# Exploring a minibinder's interface with metal-sulfur cluster assembly factor

The target is metal-sulfur cluster assembly factor.

Target sequence: MTKRLWAALSEVQDPEMPVNLVDLGVIYAITEEDGVVAVDLTFTAMGCPASDFILDDVRERLLREPGVNEVRVNVVWDPPWTAARMTQAGRDALEAWGLAV

Starting minibinder: SSPAELLLPLHMRMIRIMAAEDEEEQERMIEEAAEALGGEVTADERRRLKREFEEEGIKISGDDRKAYKENVERMREIVVRFIRAKREAERAQ

In silico complex, binder last:
Amino acid sequence: MTKRLWAALSEVQDPEMPVNLVDLGVIYAITEEDGVVAVDLTFTAMGCPASDFILDDVRERLLREPGVNEVRVNVVWDPPWTAARMTQAGRDALEAWGLAV
Amino acid sequence: SSPAELLLPLHMRMIRIMAAEDEEEQERMIEEAAEALGGEVTADERRRLKREFEEEGIKISGDDRKAYKENVERMREIVVRFIRAKREAERAQ
Repeated sequence: MTKRLWAALSEVQDPEMPVNLVDLGVIYAITEEDGVVAVDLTFTAMGCPASDFILDDVRERLLREPGVNEVRVNVVWDPPWTAARMTQAGRDALEAWGLAV
Repeated sequence: SSPAELLLPLHMRMIRIMAAEDEEEQERMIEEAAEALGGEVTADERRRLKREFEEEGIKISGDDRKAYKENVERMREIVVRFIRAKREAERAQ
């Protein structure tokens, strides 16, 4: 069930910002067939030093879900990520984080 | 522009600058125009941020997850203070 997998990834924090990966808008797609989960994921910019941490965290979190036997993560760059892809919750979290007035 | 619109690209760029392997590459990245920053953060301001990070002993490496997270959080706090100070100065005009 992909809905449960999306919820699982909302528990994975970006290593650089206090925003989960779903609210950041970097998860483009999740599919599942016969216990094999495929995730299309991007980064906010090329050359991210934490890219391996993110890939490992995604794999580890999804493998904990019942019925998941294998996780394939595809790094994609098209369409490029923009801040418009953040959910309102993600934008609110960044505003609170960066705007302590 | 909103703080989220400036904070994210500046923070990410400074992380990449601090992760660069030598000072020549750091300077090239500091001088490189970034459309998301617009002209709101100058190369001189990015250079000052780099010096402040170095004075704090901040190092960015993908080799140690715990140190990476701690240093990125420290950098973020400095960038937030920079943006606040910049906005305060703009309002005082």

All structures and binding outcomes here are computed, not measured.

## Helices 1 and 4 around target E16

The first variant changes the binder's R to Y at position 16, G to Y at position 62 and V to R at position 72. R16, on helix 1, hydrogen-bonds to the backbone of target M46. G62, in a loop, grazes target P49 and F53, while V72, on helix 4, rests against target E16.

Computed binding goes down, so the starting design remains the current lead. The variant has no reliable bound structure that could reveal which substitution is responsible.

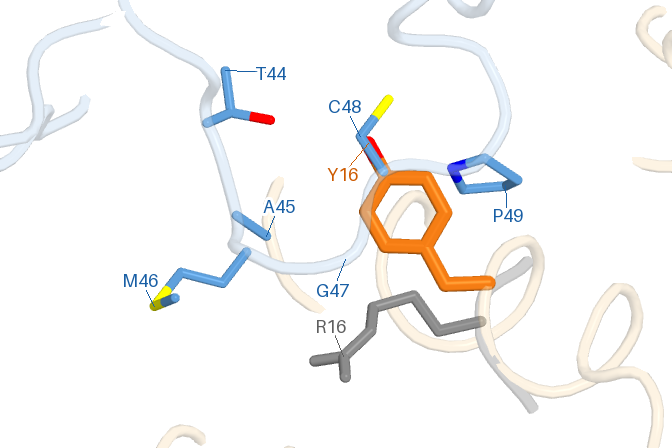
R to Y at position 16 beside target T44 through P49, with the old side chain gray, the new one orange and target residues blue. Throughout, dashed lines are the polar contacts of just the one model drawn; the discussion ignores those that don't recur across predictions.

Next come R to F at position 13, Y to F at position 68 and R to H at position 76. R13 has no stable target contact. On helix 4, Y68 hydrogen-bonds to target E16 and lies against P49, A50 and F53, while R76 leans on target W97.

The result is a predicted gain, and all three substitutions carry forward. F68 gives up the hydrogen bond but keeps its neighbors and adds target P15. H76 now hydrogen-bonds to target W97, and F13 finds no steady partner. A nonpolar ring among prolines and a new bond to tryptophan could both help, though neither is tested alone.

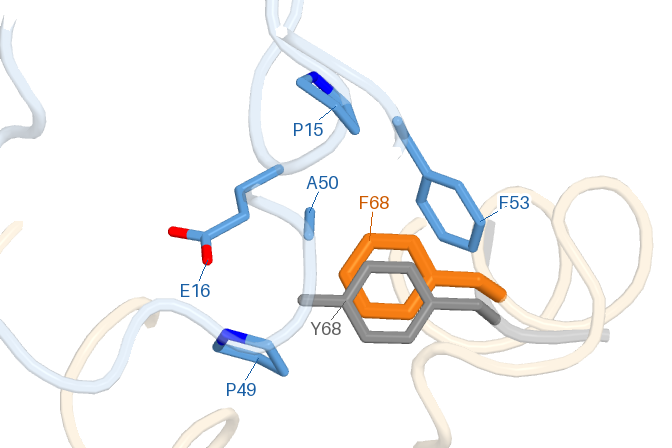
Y to F at position 68, with target P15, E16, P49, A50 and F53.

Another variant pairs H to Q at position 11 with R to E at position 28. H11 hydrogen-bonds to the target's E16 backbone and touches its W97. R28, on helix 2, makes no lasting contact.

This pair is expected to reduce affinity and is dropped. Neither new residue engages the target steadily, suggesting that flexible glutamine cannot replace a ring that both packs and bonds.

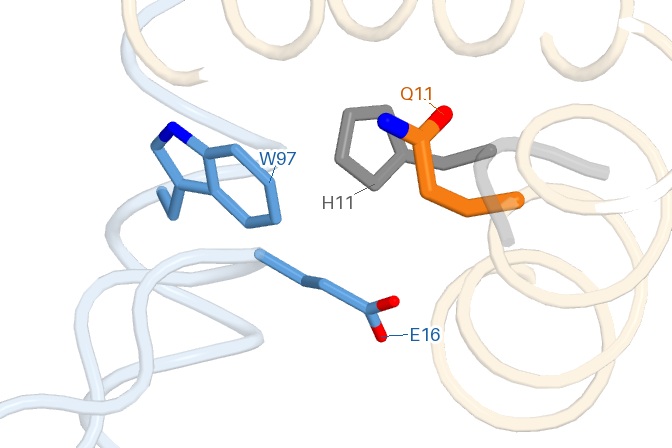
H to Q at position 11, with target E16 and W97.

## Along helix 1

The binder now receives A to H at position 4, M to I at position 12 and D to N at loop position 22. Only M12 has a steady partner, target M17.

Computed binding goes up, making this the current lead. H4 reaches target E95, and I12 meets target M17, T44 and W81, while N22 stays unengaged. Binder L8 also picks up target M86 and L94, and binder R16 bonds to target T44. Branched isoleucine may fit this largely nonpolar patch better, but the gain belongs to the set.

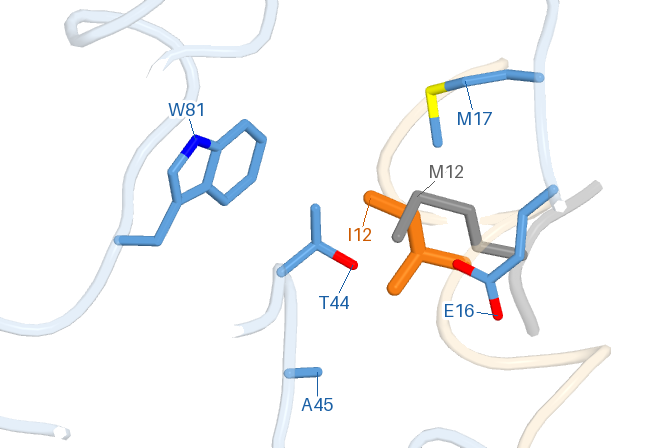
M to I at position 12, near target M17, T44 and W81.

The following variant combines I to R at position 15, R to M at position 65 and V to H at position 72. I15 sits against target E16 and P49, and V72 also touches that glutamate. R65 lies along target F53 and forms a salt bridge with target D57.

A large predicted loss leaves the current lead in place. No dependable complex emerges, although crowding a charge into position 15 and removing the salt bridge are plausible costs.

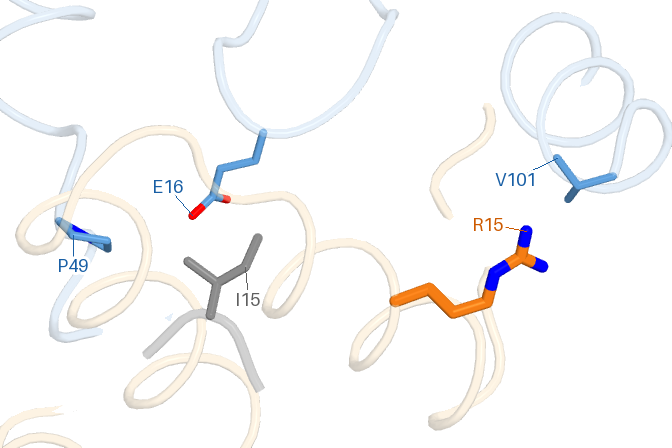
I to R at position 15, overlaid on the earlier design's pose, with target E16, P49 and V101.

Three neighbors change together: F to A at position 13, I to M at position 15 and R to F at position 16. F13 brushes target A45, and I15 contacts target E16 and P49. R16 by now forms a salt bridge with target E16 and hydrogen-bonds to target T44 and the A45 and M46 backbone.

Computed binding falls sharply, and the variant is set aside. M15 keeps the same partners, and F16 still lies against the target loop, but its ring cannot make arginine's polar bonds. That probably matters, as may the lost backbone bond from binder H11.

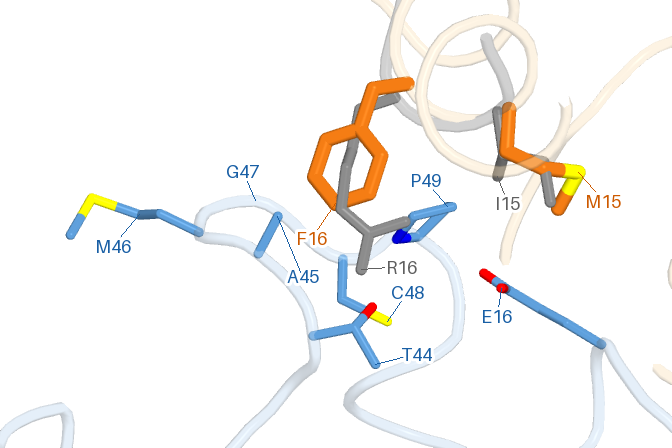
R to F at position 16 and I to M at position 15, with target E16 and T44 through P49.

Now consider I to A at position 12, F to V at position 13 and I to E at position 15. On the target, I12 touches M17, T44 and W81, F13 skims A45, and I15 meets E16 and P49.

These substitutions are expected to reduce affinity greatly and are not kept. The binder's placement is uncertain, but alanine likely leaves a gap, and the new glutamate may repel target E16.

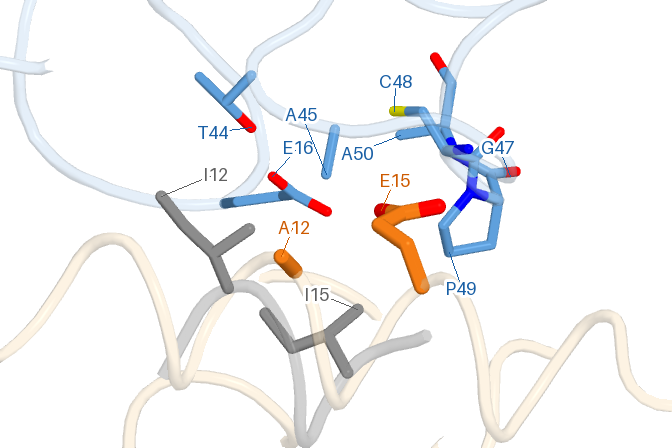
I to E at position 15 and I to A at position 12, overlaid on the earlier pose near target E16, T44 and P49.

The next set is H to E at position 4, A to L at position 19 and D to E at loop position 63. H4 contacts target E95, A19 contacts target P49, and D63 just reaches target F53.

The predicted loss is large, so the current lead stays. E4 sits close to target E95, suggesting charge repulsion. L19 still touches target P49, but binder I15 no longer does, and E63 has no stable partner.

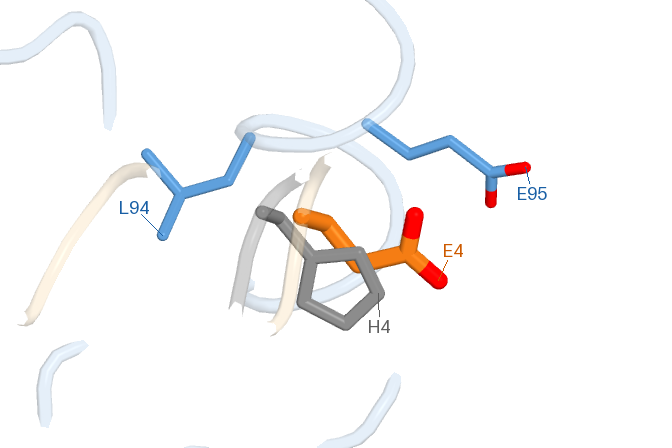
H to E at position 4, with target L94 and E95.

## The periphery and the central contacts

One variant makes two substitutions, P to D at position 9 in helix 1 and R to L at position 46 in helix 3. Neither original residue has a steady target contact.

The pair is expected to enhance affinity and joins the current lead. Neither new residue engages the target, but binder P3 gains target V101, and binder H4 hydrogen-bonds to the backbone of target E95 and G98. Binder R84 loses a backbone bond to target V101. Removing proline might let helix 1 settle differently, though the contacts offer no direct explanation.

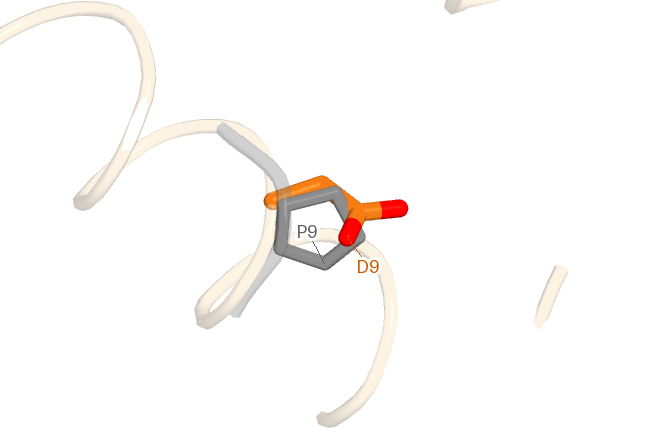
P to D at position 9, with no target residue near enough to draw.

From this lead come R to I at position 16, R to Q at position 65 and F to Y at position 68. R16 bonds to target E16, T44 and M46, and R65 pairs with target D57. F68 nestles among target P15, E16, P49, A50 and F53.

Computed binding drops steeply, and nothing carries forward. With no trustworthy bound structure, the loss of both salt bridges is only a likely cause.

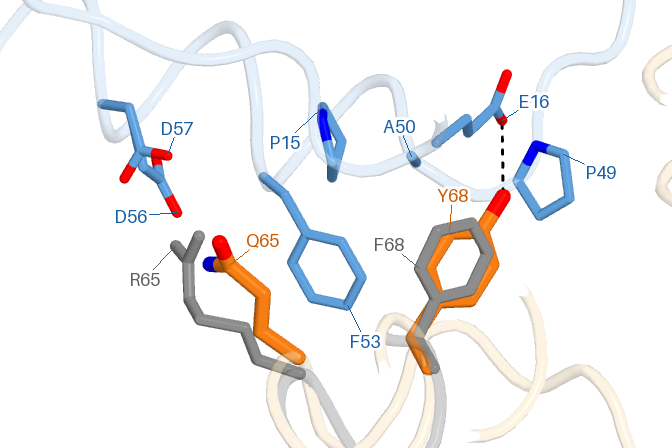
F to Y at position 68 and R to Q at position 65, near target E16, P49, F53 and D57.

## Around target W97

Back on helix 1, the substitutions are H to N at position 4, L to M at position 7 and I to W at position 15. H4 bonds to the target backbone at E95 and G98, L7 touches target W97, and I15 rests on target E16 and P49.

This variant brings a large predicted loss and is discarded. It cannot be placed reliably on the target, perhaps because tryptophan is too bulky for position 15.

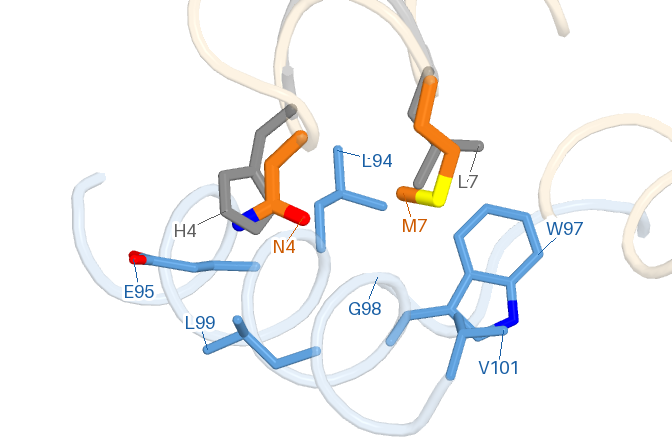
H to N at position 4 and L to M at position 7, near target E95, W97 and G98.

Another combination is H to N at position 11, I to M at position 12 and H to R at position 76. Both histidines touch target W97, with H76 hydrogen-bonding to it and H11 to the target's E16 backbone. I12 meets target M17 and T44.

Expected affinity is much lower, and the current lead stands. N11 only grazes the target, M12 trades target M17 for W81, and R76 touches target W97 without bonding. Binder H4 also loses its backbone bonds, so a thinner hydrogen-bond network may explain the result.

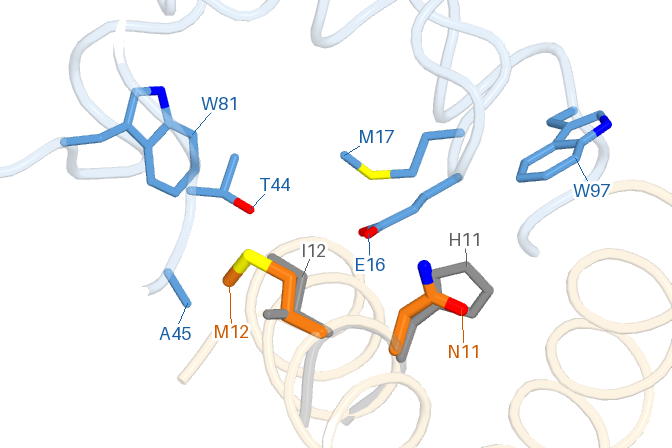
I to M at position 12 and H to N at position 11, near target E16, M17, W81 and W97.

## Around target P49 and F53

Here A to L at position 19 accompanies D to M at position 63. A19 sits against target P49, while D63 lightly touches target F53.

Computed binding goes down, and the pair is left behind. L19 shifts to target G47 and C48, M63 remains marginal, and binder H4 and H11 lose their bonds to the target backbone. The larger leucine may nudge helix 1 out of place.

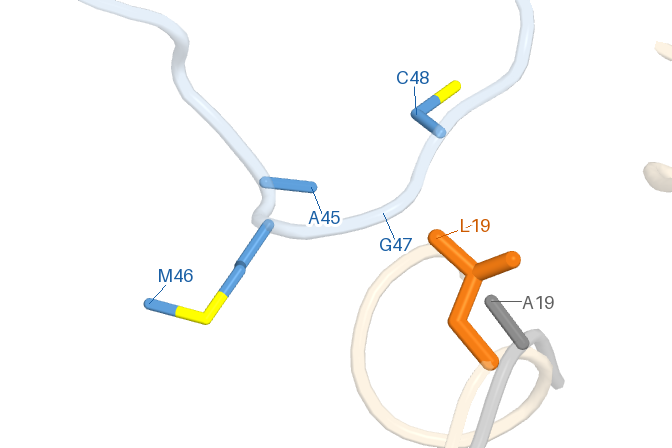
A to L at position 19, with the old binder overlaid on the new pose beside target A45 through C48.

Helix 4 then takes R to I at position 65, F to Y at position 68 and V to W at position 72. R65 contacts target F53 and D57, F68 occupies the patch around target P49, and V72 touches target E16.

The outcome is a large predicted loss, leaving the current lead unchanged. No convincing complex is found. Isoleucine cannot form the salt bridge, and tryptophan may crowd target E16.

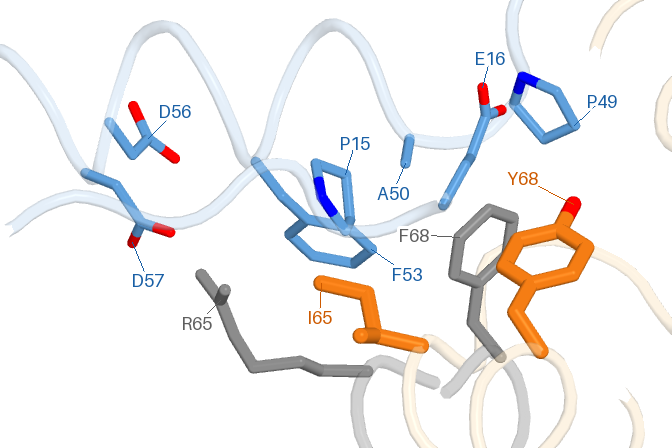
F to Y at position 68 and R to I at position 65, near target E16, P49, F53 and D57.

A further variant introduces L to F at position 7, R to E at position 16 and F to V at position 68. L7 leans on target W97, R16 pairs with target E16, and F68 spans target P15, E16, P49, A50 and F53.

Modelled binding is far weaker, so these substitutions are rejected. The bound arrangement is unresolved, but reversing the charge beside target E16 and shrinking the aromatic side chain could both hurt.

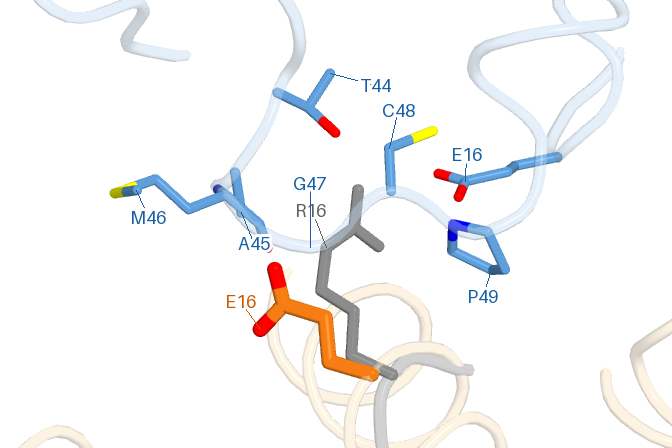
R to E at position 16, overlaid on the earlier pose with target E16 and T44 through P49.

Next are I to L at position 12, R to M at position 16 and F to L at position 68. I12 touches target M17 and T44, R16 bonds to target E16, T44 and M46, and F68 covers the patch between target P15 and F53.

Computed binding goes down sharply, and the current lead is retained. L12 adds target W81, but M16 makes no polar bonds, L68 loses target P15, and binder H4 loses its backbone bonds. Nonpolar contact alone seems a poor replacement for arginine's network, although that substitution is not isolated.

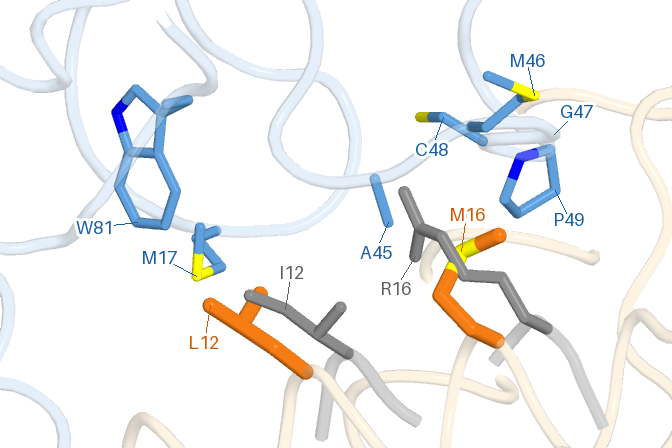
R to M at position 16 and I to L at position 12, with target M17, W81 and A45 through P49.

## The whole interface

The best design carries H4, D9, I12, F13, N22, L46, F68 and H76. It has a confidently modelled interface and a large predicted gain over the start.

Final sequence: SSPHELLLDLHIFMIRIMAAENEEEQERMIEEAAEALGGEVTADELRRLKREFEEEGIKISGDDRKAFKENVERMHEIVVRFIRAKREAERAQ

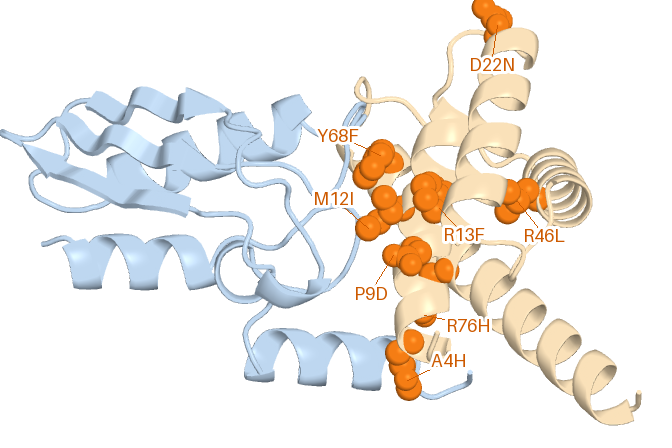
The whole final complex, with the target pale blue, the binder pale orange and side chains that differ from the start as orange spheres.

The predictions favor an interface carried by binder helices 1 and 4, though each preference is inferred from grouped substitutions. Arginines at positions 16 and 65 pair with target E16 and D57. Histidines at 4, 11 and 76 supply hydrogen bonds to the target backbone and W97. Nonpolar contact comes from leucines at 7 and 8, isoleucines at 12 and 15 and phenylalanine at 68, with compact side chains at 19 and 72.

The predictions disfavor acidic residues facing target E16 or E95, charge or extra bulk at binder positions 15 and 72, and replacements that keep contact with the target while giving up the arginine and histidine bonds.